A nanobody against metallo-beta-lactamase domain-containing protein 1

The nanobody covers a patch of strands and loops on an archaeal target, metallo-beta-lactamase domain-containing protein 1. The strands present mostly nonpolar side chains, while the loops carry several acidic ones.

Target sequence: MVTSVRVIFEGWLHRKDDVLLEAHSTSTLVVTEGHKVLVDTSTKEQRAPLLQGLNAAGLRPEDIDILINTHLHRDHTGNNDLFTSALKMARSEERPDASFMCITEDAEVLPGINLMHTPGHSRGSMSVVVETDDRRYVIAGDAIPTRDNLEKWRPPMINYDRSVALDSMRRIAEIADVIVPGHGNAFEPDPSSWKKR

Starting nanobody: QVQLVESGGGLVQAGDSLRLSCAASGLISGISIMGWFRQAPGREREFVASISWNGNINYGTDSVKGRFAISRDNAKNTMYLQMNSLKPEDTAVYYCAALAWDRSGTASTYWGQGTQVTVSS

All structures and binding outcomes here are predictions from modelled interfaces, not measurements. Numbering runs sequentially along each chain and follows no antibody scheme. In each round, a script makes substitutions in the reference, the best nanobody so far.

Round 1 makes Ser52→His + Asn54→Trp in CDR2. Ser52 has no steady contact, and Asn54 grazes target Glu108. For this pair, predicted binding is lower, and the reference stands. The variant cannot be placed reliably on the target, so contacts offer no explanation.

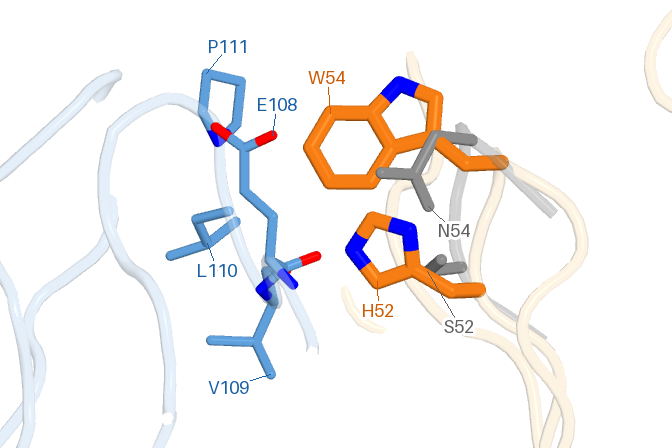
Asn54→Trp and Ser52→His by target Glu108, Val109, Leu110 and Pro111, with old side chains gray, new ones orange and target residues blue. These views use one predicted model apiece and draw its polar contacts as dashes; only those that persist from model to model count as bonds in the text.

Round 2 makes Thr109→Leu in CDR3, where the threonine hydrogen-bonds to the backbone of target Asp65. The substitution greatly strengthens the modelled association and is kept. Leucine rests against target Leu87, which binder Trp111 no longer touches. Burying aliphatic surface here appears to be worth more than the hydrogen bond.

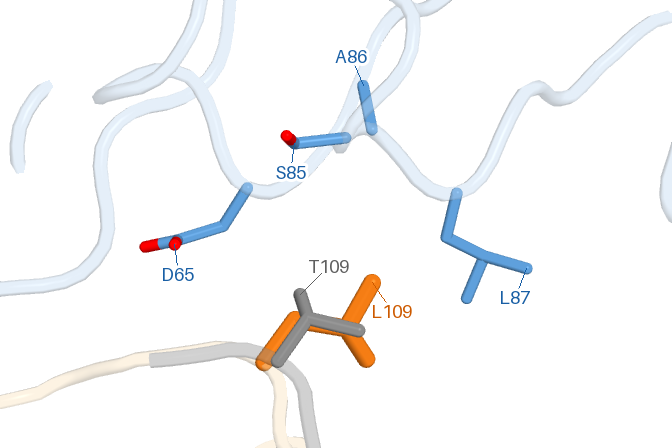
Thr109→Leu with target Asp65, Ser85, Ala86 and Leu87.

Round 3 tries Gly105→Leu + Ser108→Phe in CDR3. Gly105 has no lasting contact, and Ser108 brushes target His35 and Asp65. The variant is expected to lose much affinity and is dropped. Leu105 only skims target Glu33 and Gly34, and Phe108 finds no partner. Binder Phe47 gains target Cys102 but Trp53 loses target Leu110, suggesting that the added bulk shifts the fit.

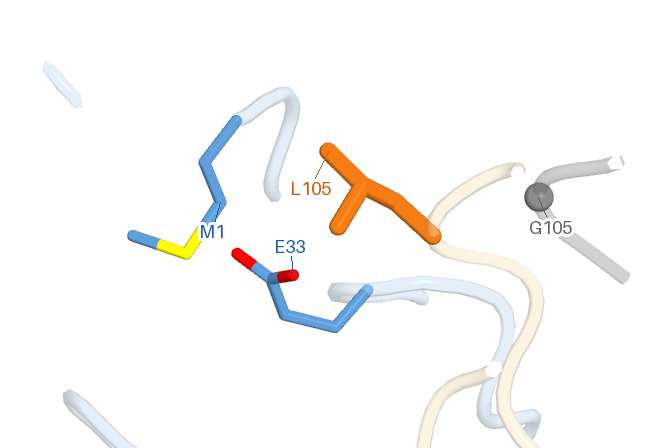
Gly105→Leu with target Met1 and Glu33.

Round 4 makes Ser29→Arg + Arg103→Thr, at CDR1 and CDR3 positions without steady contacts. Carrying both, the nanobody is predicted to be a stronger binder and becomes the reference. Arg29 just reaches target Glu33, while Thr103 stays unengaged. Charge attraction may help, but neither substitution is tested alone.

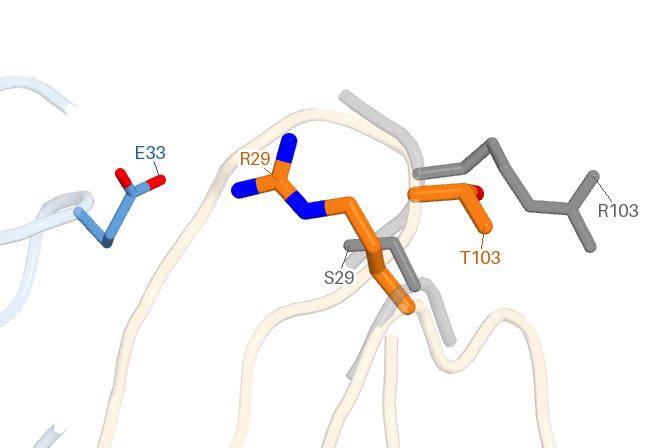
Ser29→Arg and Arg103→Thr with target Glu33.

Round 5 combines Ile33→Thr + Ala100→Thr + Trp101→His. In CDR1, Ile33 lies against target Val109. In CDR3, Ala100 grazes target His35, and Trp101 covers target Glu33, His35, Leu110 and Pro111, also bonding to the Glu33 backbone. The computed result is a large regression, and the set is discarded. No dependable structure emerges, though shrinking two hydrophobic contact residues is a plausible cost.

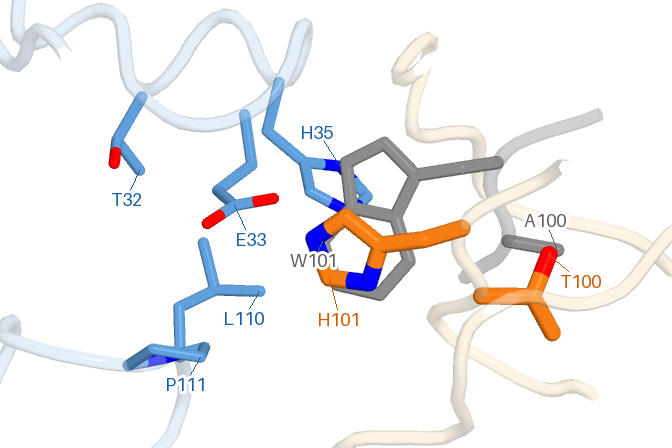
Trp101→His and Ala100→Thr with target Glu33, His35, Leu110 and Pro111.

Round 6 pairs Ser52→Phe + Ala107→Gly. Ser52 is unengaged, while Ala107 in CDR3 sits against target Gly34 and His35. Predicted binding is far lower, and the reference stays. Phe52 meets target Ile103, Gly107 makes only glancing contacts, and binder Trp53 leaves target Val109, Leu110 and Pro111. That lost aromatic packing may explain the decline.

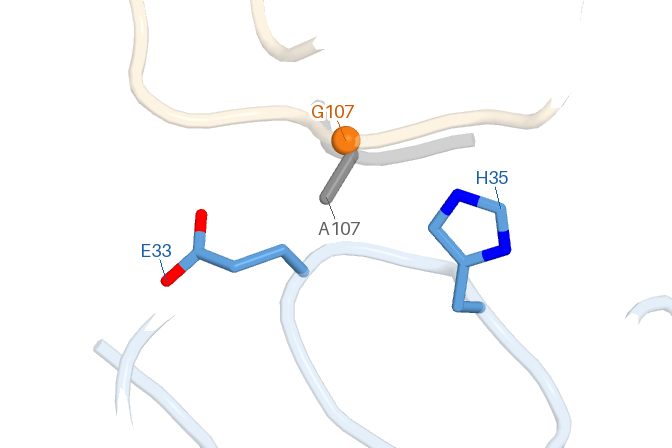
Ala107→Gly with target Glu33 and His35, the old binder laid onto the new pose.

Round 7 pairs Asn56→Val + Ala107→Gly. Asn56 in CDR2 brushes target Ala107, and the binder's own Ala107 still meets target Gly34 and His35. Relative to the reference, the pair strengthens the modelled association and is carried forward. Val56 grazes target Glu105, and Gly107 forms a main-chain hydrogen bond with target Glu33. Binder Ser32 bonds to the backbone of target Val109, although Trp53 loses target Pro111. Glycine may let the backbones approach, but its share is not isolated.

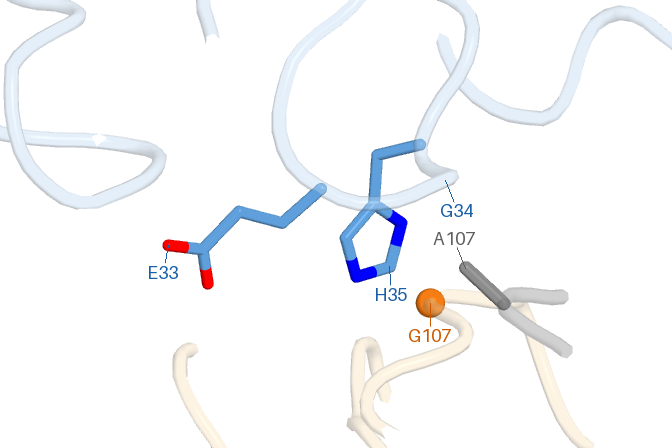
Ala107→Gly with target Glu33, Gly34 and His35.

Round 8 tries Leu109→Tyr, changing a CDR3 partner of target Leu87. The variant is expected to lose considerable affinity, so leucine stays. Tyrosine contacts target Ala86 and Leu87, while binder Trp101 loses target Leu110 and moves its hydrogen bond from the backbone of target Glu33 to the side chain. The larger ring perhaps displaces CDR3.

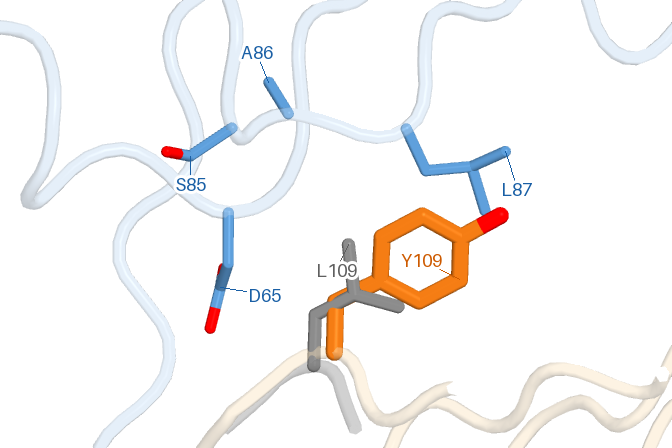
Leu109→Tyr with target Asp65, Ser85, Ala86 and Leu87.

Round 9 makes Ile33→Val + Leu99→Ile + Ser108→Gly. Ile33 contacts target Met101 and Val109, Leu99 in CDR3 contacts target His35, Ile66 and Leu87, and Ser108 skims target His35 and Asp65. With these changes the nanobody is predicted to be a weaker binder and is set aside. Val33 and Ile99 keep the same partners, and the Gly108 backbone bonds to target Asp65. Despite packing gains elsewhere, Trp101 loses target Leu110 and Gly107 its bond to target Glu33, which may tip the balance.

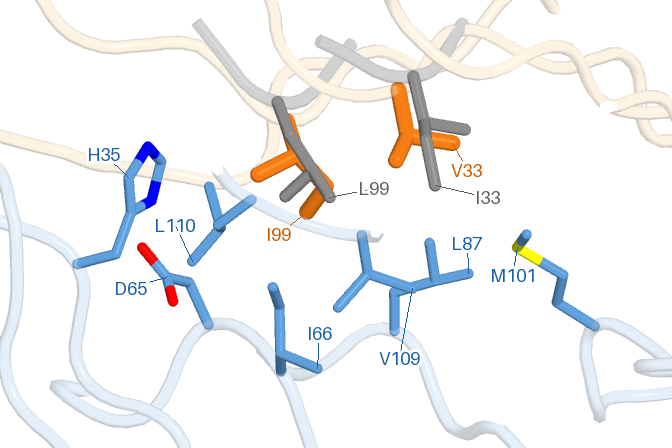
Leu99→Ile and Ile33→Val with target His35, Ile66, Leu87, Met101 and Val109.

Round 10 combines Arg29→Asn + Ser32→Asn + Gly107→Phe. Arg29 now forms a salt bridge with target Glu33, while Ser32 in CDR1 and Gly107 bond to the backbones of target Val109 and Glu33, respectively. The prediction is a steep regression, and none is kept. The binding geometry is uncertain, so disruption of these polar links remains a conjecture.

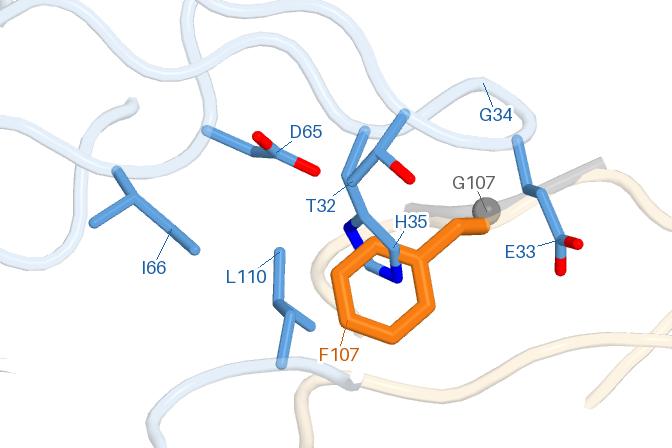
Gly107→Phe with target Glu33, Gly34, His35 and Asp65, the variant laid onto the earlier design's pose.

Round 11 makes Gly107→Asp alone, at the main-chain link to target Glu33. Computed binding is much lower, and glycine remains. There is no trustworthy structure, but a carboxylate could both crowd this close approach and repel target Glu33 and Asp65.

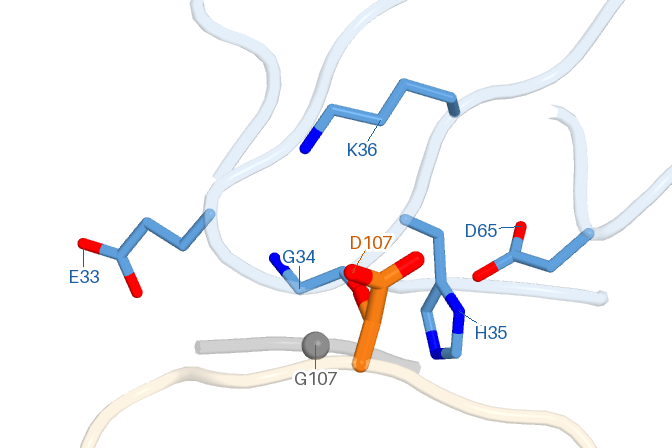
Gly107→Asp with target Glu33, Gly34, His35, Lys36 and Asp65.

Round 12 tries Ser50→Asn + Tyr59→Phe in CDR2. Ser50 lies against target Met101, and Tyr59 grazes target Cys102. The pair sharply weakens the predicted association and is dropped. Both positions keep their partners, and the framework gains some packing, but Ile33 loses target Val109, and Trp101 and Gly107 lose their bonds to the backbone of target Glu33. The cost seems to fall away from the substituted sites.

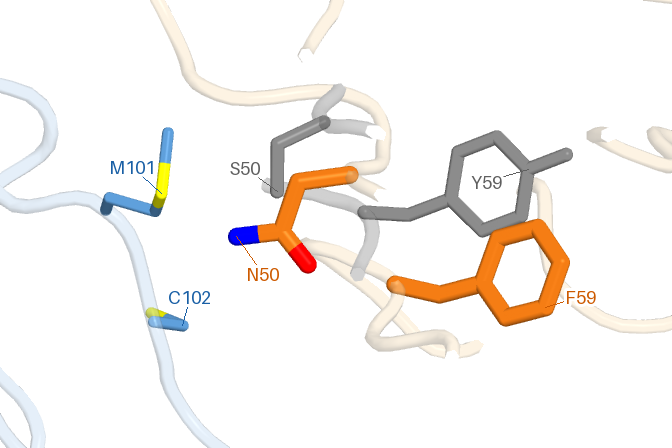
Ser50→Asn and Tyr59→Phe with target Met101 and Cys102.

Round 13 makes Ser52→Phe + Asn54→Thr + Leu99→Ile. Neither CDR2 residue has a steady contact, while Leu99 meets target His35, Ile66 and Leu87. The variant is expected to gain affinity and becomes the reference. Phe52 spreads over target Met101, Ala107, Glu108 and Val109, Thr54 brushes target Glu108, and Ile99 keeps leucine's partners. Binder Trp53 bonds to the backbone of target Glu108 and regains target Pro111. This fuller CDR2 contact may outweigh the loss of the Trp101 and Gly107 bonds to the backbone of target Glu33. Phe52 and Ile99 also occur in rejected variants, so context probably matters.

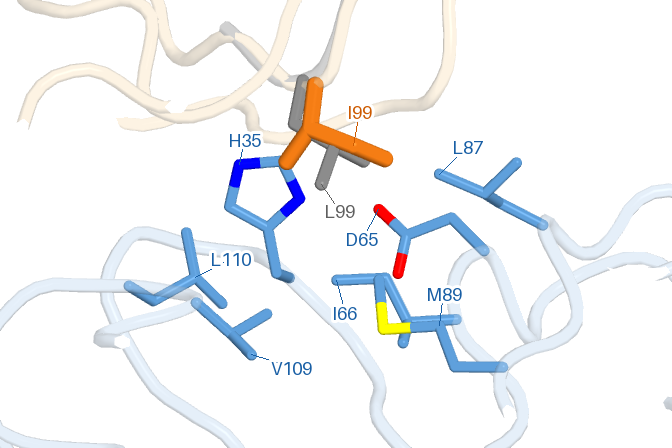
Leu99→Ile with target His35, Ile66, Leu87 and Met89.

Round 14 pairs Ile33→Leu + Leu109→Thr. Ile33 touches target Met101 and Val109, and Leu109 touches target Ala86 and Leu87. Carrying the pair, the nanobody is modelled as a far weaker binder and is discarded. Leu33 holds only target Met101, Thr109 trades packing for hydrogen bonds to target Asp65, and Phe52 slips from target Met101 and Glu108 toward Ile103. Consistent with round 2, polar bonds seem a poor exchange for nonpolar contact here.

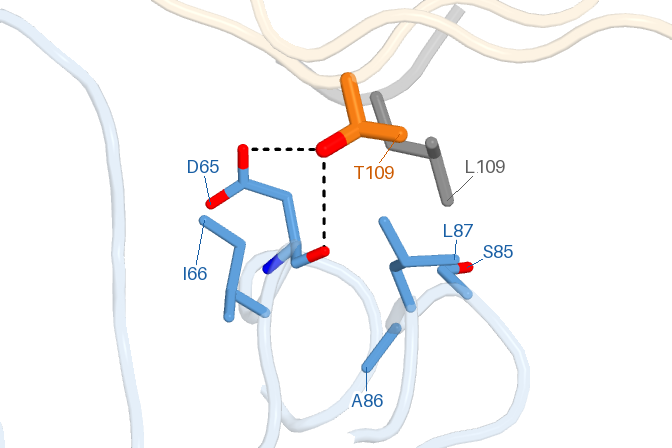
Leu109→Thr with target Asp65, Ile66, Ala86 and Leu87.

Round 15 makes Asn58→Val + Gly107→Ser. Asn58 in CDR2 rests on target Cys102 and bonds to the backbone and side chain of target Thr104. Gly107 now only skims target Glu33, Gly34, His35 and Asp65. The computed outcome is a large step back, and the reference holds. Ser107 bonds to the target backbone from Glu33 to His35, but Val58 cannot make the amide's bonds, and binder Ser32 and Ile33 lose contacts. These losses probably outweigh the gains.

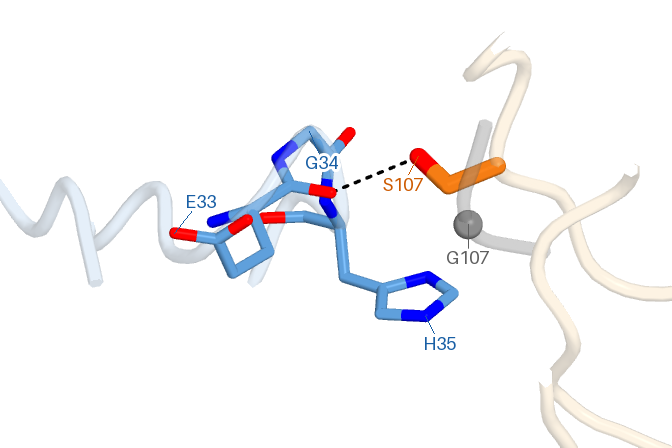
Gly107→Ser with target Glu33, Gly34 and His35.

Round 16 tries Ser32→Ala, where serine bonds to the backbone of target Val109 and touches target Leu110. Predicted binding is about steady, and the reference keeps serine. Alanine retains the packing without the hydrogen bond, suggesting that the hydroxyl adds little.

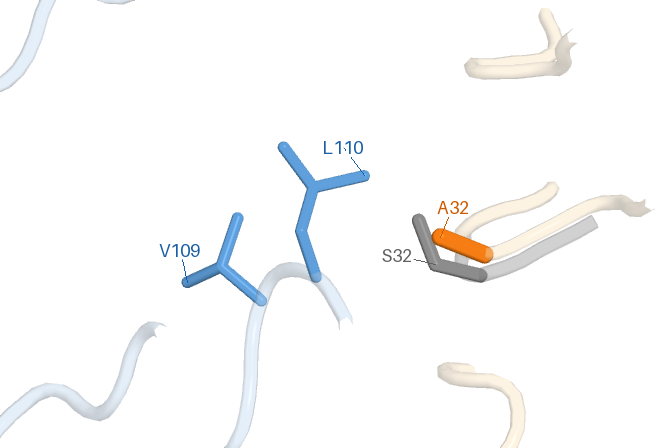
Ser32→Ala with target Val109 and Leu110.

Round 17 makes Ser50→Trp + Val56→Arg, whose old side chains contact target Met101 and Glu105, respectively. The pair greatly weakens the modelled association and is not kept. Trp50 reaches target Leu87 as well as Met101, and Arg56 forms a salt bridge with target Glu105. However, Ser32 loses target Val109 and Leu110, Ile33 loses target Met101, and binder Glu44 nears the like-charged target Asp97. The bulkier residues may lever CDR1 away.

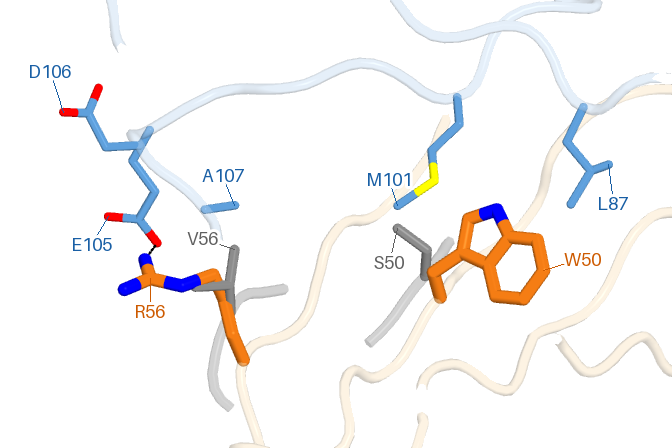
Val56→Arg and Ser50→Trp with target Leu87, Met101 and Glu105.

The best design is that of round 13, with a confidently modelled interface and far stronger predicted binding than the start. It carries Ser29→Arg + Ser52→Phe + Asn54→Thr + Asn56→Val + Leu99→Ile + Arg103→Thr + Ala107→Gly + Thr109→Leu.

Final nanobody: QVQLVESGGGLVQAGDSLRLSCAASGLIRGISIMGWFRQAPGREREFVASIFWTGVINYGTDSVKGRFAISRDNAKNTMYLQMNSLKPEDTAVYYCAAIAWDTSGTGSLYWGQGTQVTVSS

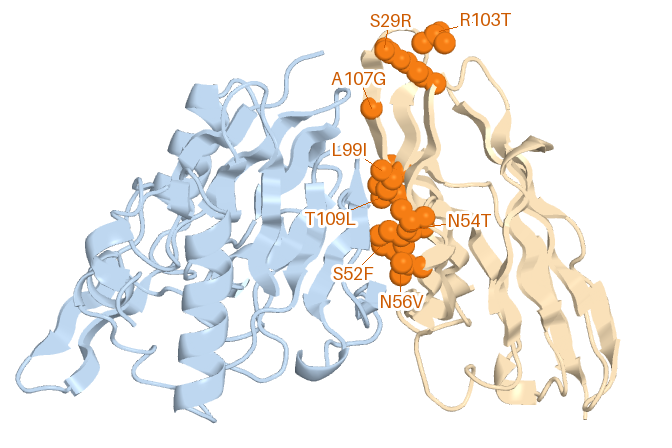
The final complex, target pale blue and binder pale orange, with side chains that differ from the start as orange spheres.

The predictions favor well-fitted nonpolar cover for target Leu87, Met101 and Val109. On the binder, the clearest preference is leucine at 109, over threonine or tyrosine. Evidence from combined substitutions supports isoleucine at 33, leucine or isoleucine at 99, tryptophan at 101, a hydrogen-bonding asparagine at 58 and arginine at 29. Phenylalanine suits 52 when Trp53 stays engaged. Framework Phe37, Glu46 and Phe47 also carry the interface, though no alternatives are tried.

The favored binder stays small at 50 and 107, with serine and glycine, and accepts serine or alanine at 32. The predictions argue against aspartate at 107, against adding bulk at 105 and 108 together, and against gaining hydrogen bonds or salt bridges at the expense of existing packing.